# Substitutions in a minibinder against YxjI

The target is YxjI from *Loigolactobacillus*, possibly a single domain of the protein.

Target sequence: MLRLYIKEQLMATKGVPLIVRDEKNNPVYLITGRWGLRQDAFTLYTIGGRYVAEIKQTTLGLFPRFDLYLGKEKVGAVKKMYGVWHQFQFVSELNWIIMGDLTNHHYKIYHRTETLLVLDKVILADGDYYELAITHPEDAPICLLLSLVLDHWSIRRDKSPLKRGVTNPIYDV

Starting binder sequence: SNISVRETGERFFKAIENNKDKEDKIILLKPLILYSEIVVEKSDSEDDKEYSRKVIKKAEKLLKELQ

Predicted complex (target, then binder):
Amino acid sequence: MLRLYIKEQLMATKGVPLIVRDEKNNPVYLITGRWGLRQDAFTLYTIGGRYVAEIKQTTLGLFPRFDLYLGKEKVGAVKKMYGVWHQFQFVSELNWIIMGDLTNHHYKIYHRTETLLVLDKVILADGDYYELAITHPEDAPICLLLSLVLDHWSIRRDKSPLKRGVTNPIYDV
Amino acid sequence: SNISVRETGERFFKAIENNKDKEDKIILLKPLILYSEIVVEKSDSEDDKEYSRKVIKKAEKLLKELQ
């Protein structure tokens, strides 16, 4: 079991490199991104700067496709699924299913019946983090990149995936 | 916030029906089968397991027809 952390505030800020840290607060990965009008991408490096993986947008529109790479090899793809995307996502070629509350950052990734990732928001002394609990450490690069795409889809719809407690008082009476 | 196994199946089939694109239907059918297999293996509810076995049969038939 590997536990990795990404600070929530940094995930919401375009153009800022993300530092991925372990349980001891050691930096493990660096993620850079171009997230904008077209061909969005995130690239994952070791903290020492060695390229590991990338996720790249390959189609446009409301339901874009993203291709996943380990090194130069395409290993999977994800496309936002019409009608169910708040609760479910599928990673083709890998045959991973993502399910839970995707827009509020509370979900799991499965391969067949094995849980590969549990993702939750955690509150620490210096702010809010996303905690990734990864069953097999070799899956960490792909799990991290998927979490960023899901966060990106949530931001485009709402300000924050953690927009809890917002109610409409008039309609609640 | 927790939706039932039956409502999950209904949402998937509605999303599949509402899609005009053959490839987008296939993309929805695969995770529906995988989710239903998880229910069959892990659920404590025999009713949910039986429903999910029927979903797998129906979804596999539709997937075959689209391919």

All structures and binding effects described here are computed from models, not measured.

## The Met81–Phe90 surface

The first design carries T8P, which is predicted to weaken binding. Thr8, in the binder's first helix, lies against the target's Phe88, but with proline the complex cannot be modelled reliably. Proline lacks a backbone amide hydrogen and may distort the helix. The starting binder remains the current lead.

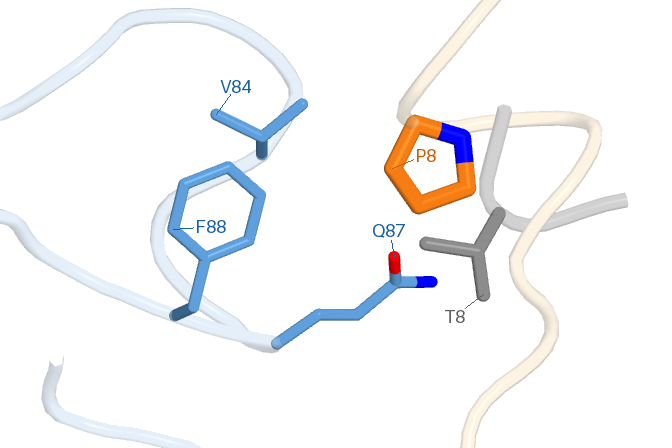
T8P near target Val84, Gln87 and Phe88, with the old side chain gray, the new one orange and target residues blue. Here and below, any dashes link polar atoms that lie close in one sampled model; the description keeps to bonds found in a majority of the models.

Together, A15L and L28F are expected to enhance affinity greatly. The binder's Ala15 only grazes target Tyr82 and Gly83, whereas leucine rests on Gly83. In the second helix, Phe28 keeps leucine's contact with target Met81 and also reaches Val84. Binder Arg11 gains a contact with Val84, while Ile27 loses its hold on Met81. The larger hydrophobic side chains probably cover this target loop more fully, although their contributions cannot be separated. This design becomes the current lead.

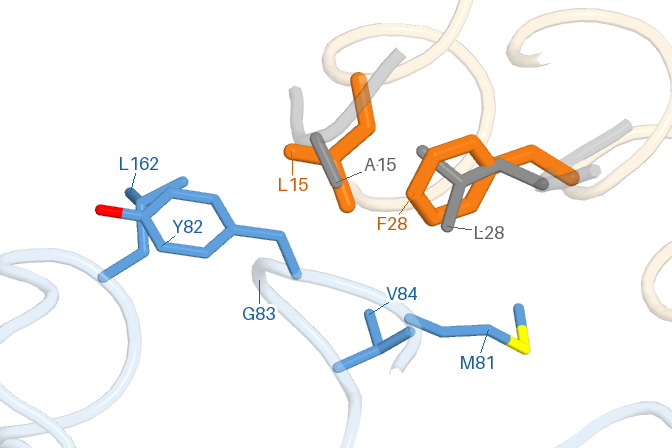
L28F and A15L beside target Met81, Tyr82, Gly83 and Val84.

Combining R11E with F12I is predicted to weaken binding severely. In the current lead, Arg11 lies on target Val84 and Phe12 spans Met81, Val84 and Phe88; the variant has no dependable placement. Either the charge reversal or the loss of a broad ring over this hydrophobic patch could be responsible.

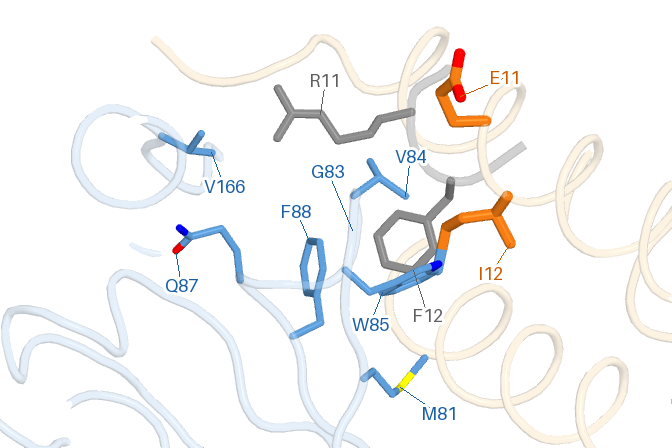
F12I and R11E with target Met81, Val84 and Phe88.

A large reduction in affinity is expected from K30N, P31M and I38E. The binder's Lys30 touches target Phe90, Pro31 sits among Met81, Phe90 and Ile97, and Ile38 meets Met99, Tyr110 and Thr113. The new complex is too uncertain to interpret. Methionine may crowd the space that compact proline fills, and glutamate brings charge to a largely nonpolar site.

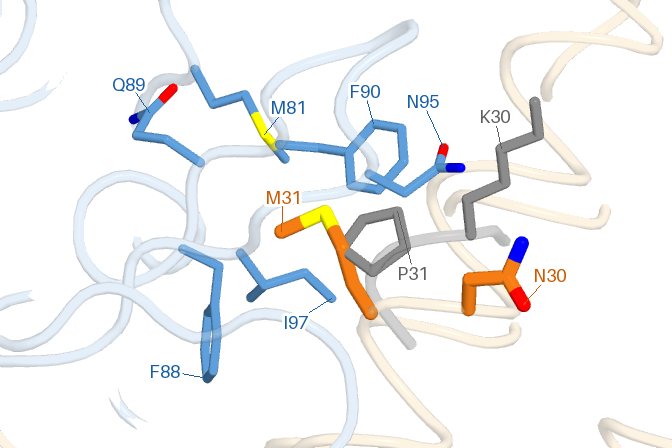
P31M and K30N near target Met81, Phe90 and Ile97.

The design with I3L, L15F and E41M is predicted to weaken binding. Binder Leu3 touches target Gln87 just as isoleucine does, while Phe15 trades leucine's contact with Gly83 for one with Tyr82. Met41 stays against target Thr113 but cannot keep glutamate's hydrogen bond, and binder Leu34 leaves target Ile97. The lost bond and the altered fit on the loop are both plausible costs.

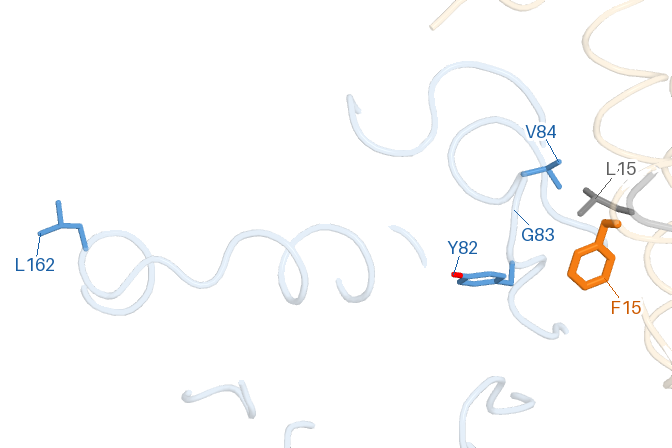
L15F beside target Tyr82, Gly83 and Val84.

## The Lys79 and Gly83 margins

I3S, F12M and I27W are jointly predicted to strengthen binding. Binder Ser3 gives up the contact with target Gln87, and Met12 keeps Val84 and Phe88 but misses Met81. Where Ile27 only brushes the target, tryptophan lies against Lys79 and Phe90, a pairing of aliphatic chain and aromatic ring that suits its broad indole.

Nearby, binder Lys30 gains a hydrogen bond to target Asn95, and Leu34 reaches Asn95 and Arg112. Binder Leu15, Pro31 and Ile38 lose contact with target Gly83, Met81 and Thr113, respectively. Trp27 is the likeliest source of the gain, though it is not tested alone. All three substitutions pass into the current lead.

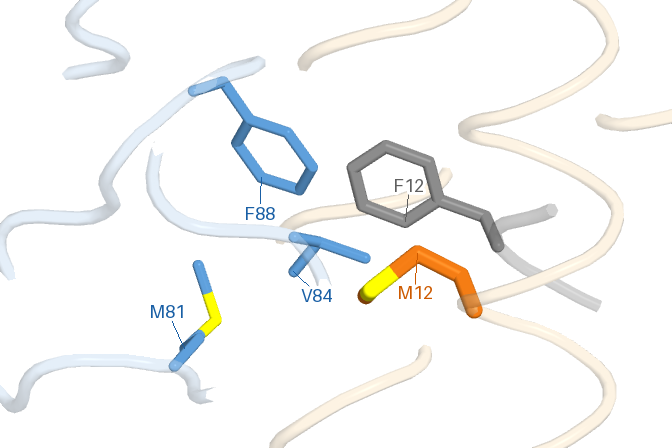
F12M with target Met81, Val84 and Phe88.

With R11S, predicted affinity is essentially unchanged. The binder's Arg11 hydrogen-bonds to the backbone of target Gly83 and leans on Val84, which serine scarcely reaches. Binder Thr8 gains a hydrogen bond to target Gln87, and Leu34 loses Asn95. Arginine's contacts appear dispensable or compensated, and the current lead keeps Arg11.

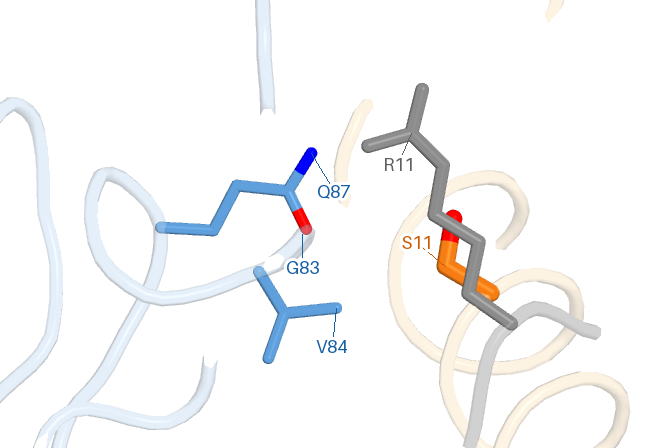
R11S near target Gly83, Val84 and Gln87.

At the same position, R11D is expected to reduce affinity. Aspartate retains contact with target Val84 but loses the bond to Gly83. Binder Thr8 again bonds to target Gln87, while Leu34 loses Arg112. Serine gives up the same Gly83 bond without penalty, so the more likely cause is a negative charge close to the loop's backbone carbonyls.

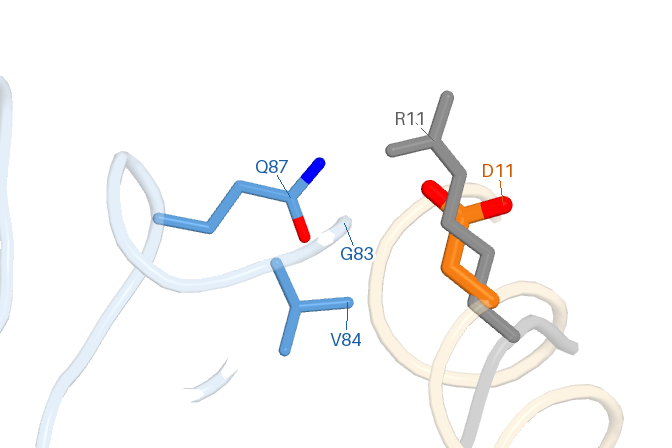
R11D near target Gly83, Val84 and Gln87.

## The Arg112–Thr113 loop and adjoining strands

Binding is predicted to weaken sharply with E37L, E41Q and K42Q. The binder's Glu37 forms a salt bridge with target Arg112, whereas leucine finds no stable partner. Gln41 keeps glutamate's contact with target Thr113. Gln42 remains on Tyr110 and hydrogen-bonds to it, but loses lysine's contact and backbone hydrogen bond with Thr113. Binder Leu34 also leaves Arg112. The combined effect seems to be a looser hold on this loop.

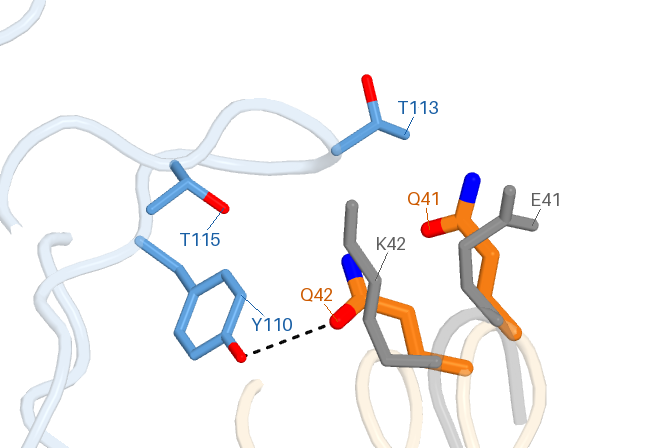
K42Q and E41Q with target Tyr110, Thr113 and Thr115.

L15F, E37Q and E41R in combination are expected to reduce affinity substantially. Binder residue 15 moves from target Val84 to Tyr82, Gln37 loses the Arg112 salt bridge, and Arg41 stays on Thr113. Binder Trp27 gains target Ala77 and Val78, but Lys30 loses its bond to Asn95 and Leu34 loses Asn95 and Arg112. Removing two acids and adding a base near the target's arginine may be electrostatically costly, though the phenylalanine could also contribute.

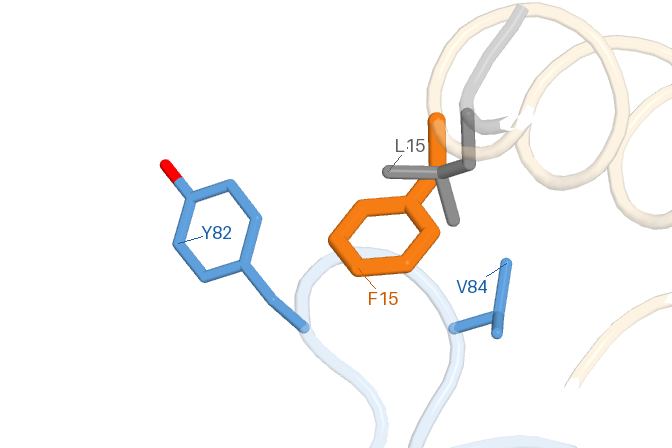
L15F beside target Tyr82 and Val84.

For M12V, W27E and I38S, the prediction is much weaker binding. The binder shifts on the target: residue 12 moves from Val84 and Phe88 to Phe90, and residue 27 from Lys79 and Phe90 to Ser92. Ser38 abandons isoleucine's site on target Ile97, Met99 and Tyr110, touching Arg112 and hydrogen-bonding to Thr113 instead. Binder Arg11, Lys30 and Glu41 also lose interactions. The new polar bonds apparently cannot replace the hydrophobic coverage lost across both helices.

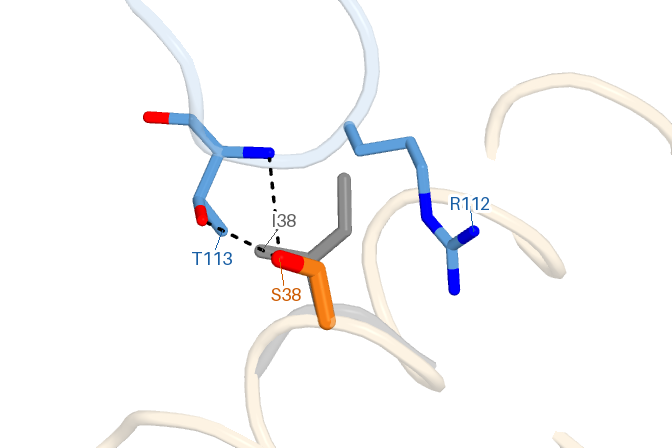
I38S near target Arg112 and Thr113, with the old binder laid onto the new pose.

Pairing R11I with L34R is predicted to weaken binding greatly. Isoleucine cannot make the side-chain hydrogen bond from binder Arg11 to target Gly83, and Leu34 normally nestles among target Phe90, Asn95, Ile97 and Arg112. The variant's position is uncertain. Since position 11 tolerates serine, suspicion falls mainly on Arg34, which would put positive charge in a partly hydrophobic site beside the target's own arginine.

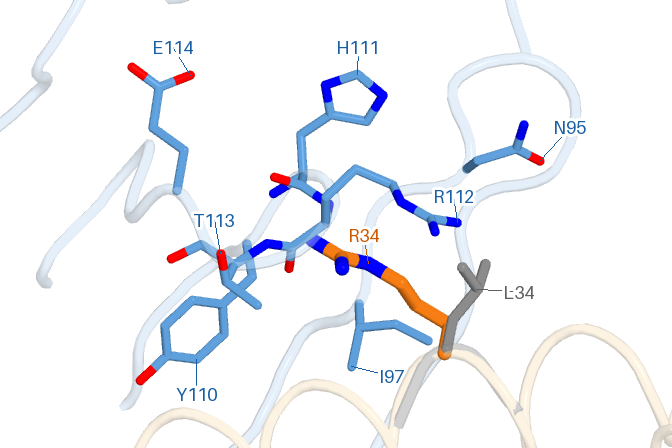
L34R near target Asn95, Ile97 and Arg112, with the variant laid onto the earlier design's pose.

The substitutions R11Q, L15V and I38H are expected to reduce affinity steeply. They alter binder residues 11 and 15, which cover target Val84, and residue 38, which meets Ile97, Met99 and Tyr110. No trustworthy complex emerges. Valine shortens the reach toward the loop and histidine puts a polar ring against nonpolar side chains, but neither can be singled out.

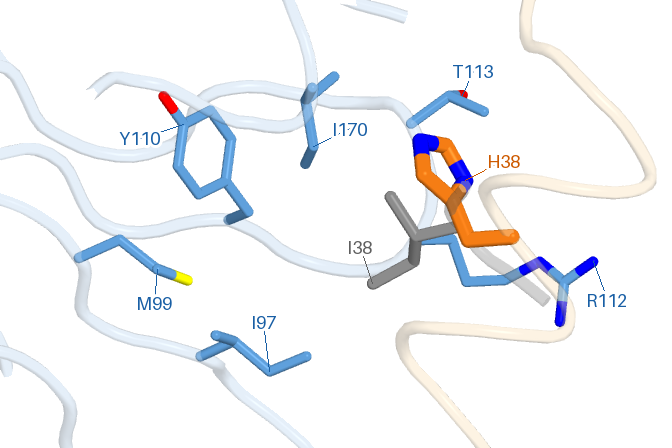
I38H with target Ile97, Met99 and Tyr110.

On its own, E37K is predicted to weaken binding markedly. The salt bridge to target Arg112 disappears, and lysine makes no lasting contact. Binder Arg11 and Lys30 lose their hydrogen bonds and Leu34 leaves Arg112, despite new contacts from Trp27 to target Ala77 and Val78 and from Tyr35 to Ile170. The reversal both removes an attraction and probably introduces repulsion, which this design cannot tell apart.

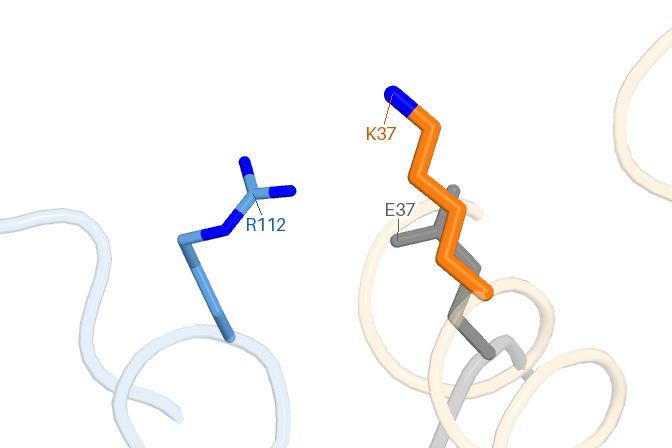
E37K opposite target Arg112.

Affinity is expected to fall greatly with I38E alone. Isoleucine fits against target Ile97, Met99 and Tyr110, whereas the glutamate variant cannot be placed with confidence. Stripping water from a carboxylate on this surface is probably expensive. This substitution could by itself account for the earlier result with K30N and P31M, leaving their effects unresolved.

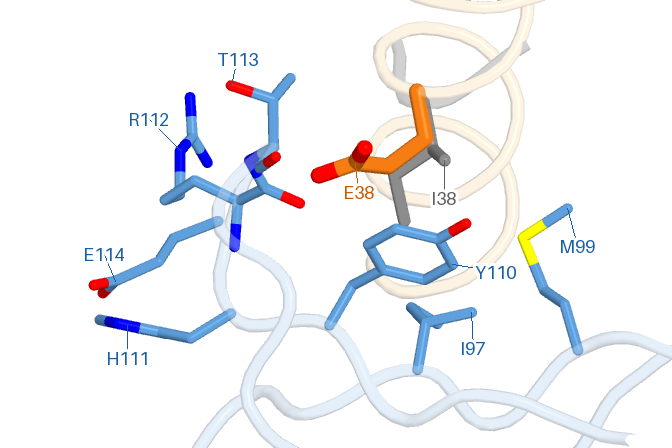
I38E near target Ile97, Met99 and Tyr110, with the variant laid onto the earlier design's pose.

## The Phe88 and Tyr110 sides of the interface

M12F, a return to the starting residue, is predicted to strengthen binding. The ring keeps methionine's contacts with target Val84 and Phe88 and recovers Met81, probably filling the patch more completely. Binder Leu15 regains target Gly83 and Trp27 extends to Ala77 and Val78, while Lys30 loses its Asn95 bond, Leu34 loses Arg112 and Ile38 loses Ile97. The earlier gain involving F12M therefore seems to have come from its companion substitutions. The design with Phe12 becomes the current lead.

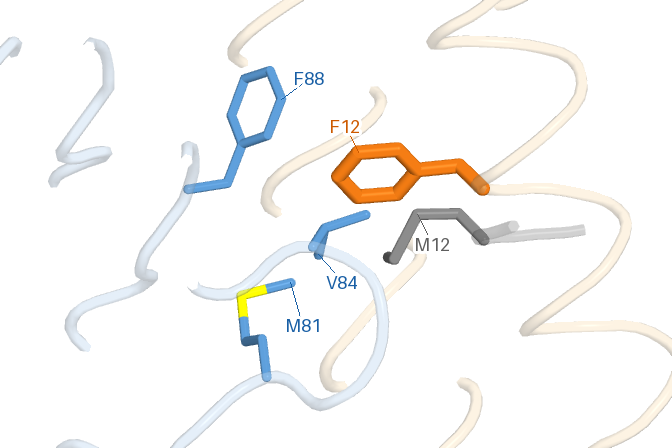
M12F with target Met81, Val84 and Phe88.

E37S leaves expected affinity about where it was. Serine forfeits the salt bridge to target Arg112 and only skims Thr113. The bridge thus appears to contribute little in this design, suggesting that the penalty for E37K owes more to the added positive charge. The current lead retains Glu37.

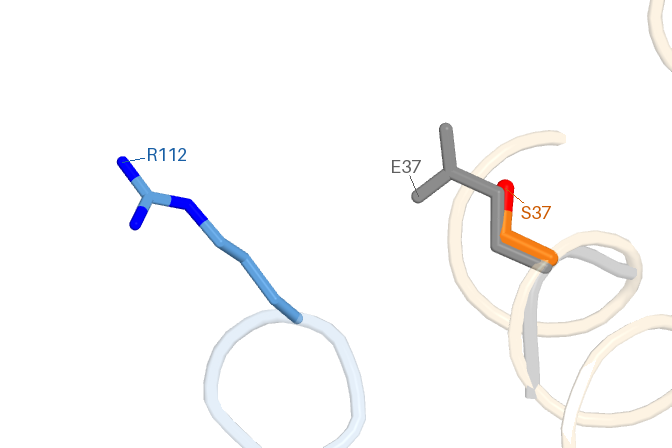
E37S opposite target Arg112.

K30Q with I38G is predicted to weaken binding considerably. Binder Gln30 preserves lysine's contact with target Phe90, but Gly38 loses Tyr110 and makes only marginal contact with Thr113. Binder Pro31 leaves target Met81, and the Glu37 salt bridge to Arg112 breaks. Glycine is the likelier cause, since it removes a hydrophobic side chain and tends to destabilize helices. Neither substitution is carried forward.

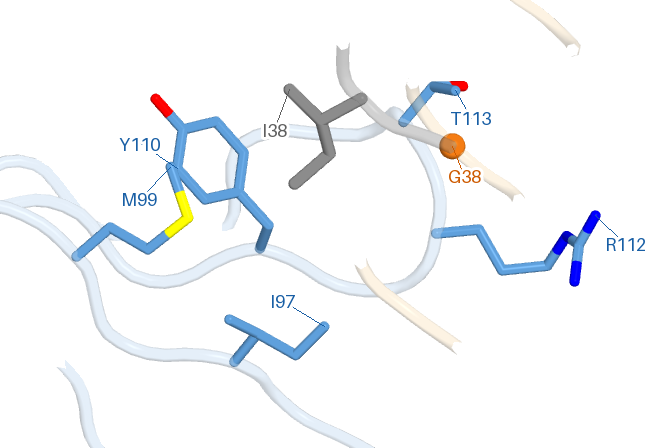
I38G with target Met99, Tyr110 and Thr113.

## The assembled interface

The best design overall is the one that restores Phe12. It differs from the start by I3S, A15L, I27W and L28F, and is predicted to bind far more strongly, with a confidently modelled interface.

Final binder sequence: SNSSVRETGERFFKLIENNKDKEDKIWFLKPLILYSEIVVEKSDSEDDKEYSRKVIKKAEKLLKELQ

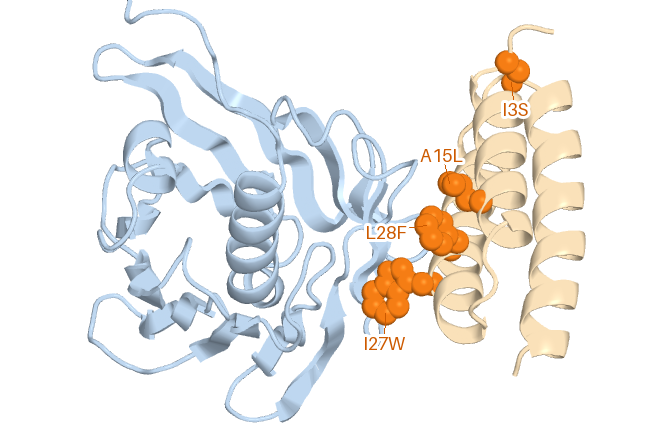
The whole final complex, with the target pale blue, the binder pale orange and side chains that differ from the start shown as orange spheres.

The predictions favor broad hydrophobic coverage of the target's Met81–Val84 loop and neighbouring strands. On the binder's first helix, phenylalanine at position 12 spans target Met81, Val84 and Phe88 and is preferred to methionine. On the second, the favored designs have Phe28 against Met81 and Trp27 across Ala77, Val78, Lys79, Met81, Phe90 and Ser92. These two aromatics and Leu15, on target Gly83, are supported only in combination with other substitutions.

Further along the binder, the models favor keeping compact Pro31 and aliphatic Leu34 over target Phe90 and Ile97, and especially a hydrophobic residue such as Ile38 against Tyr110. Binder Glu41 and Lys42 flank target Thr113, with lysine bonding to its backbone. Binder Tyr35, on target Phe88 and Met99, and Asp24, paired with Lys79, are present from the start but never varied.

Binder positions 11 and 37 each accept serine, yet the predictions disfavor aspartate at 11 and lysine at 37, opposite the target's Arg112. They also argue against proline at 8 and glutamate at 38. Less certainly, because these changes appear only in combinations, they disfavor smaller branched residues at 12, phenylalanine at 15, arginine at 34, and polar residues or glycine at 38.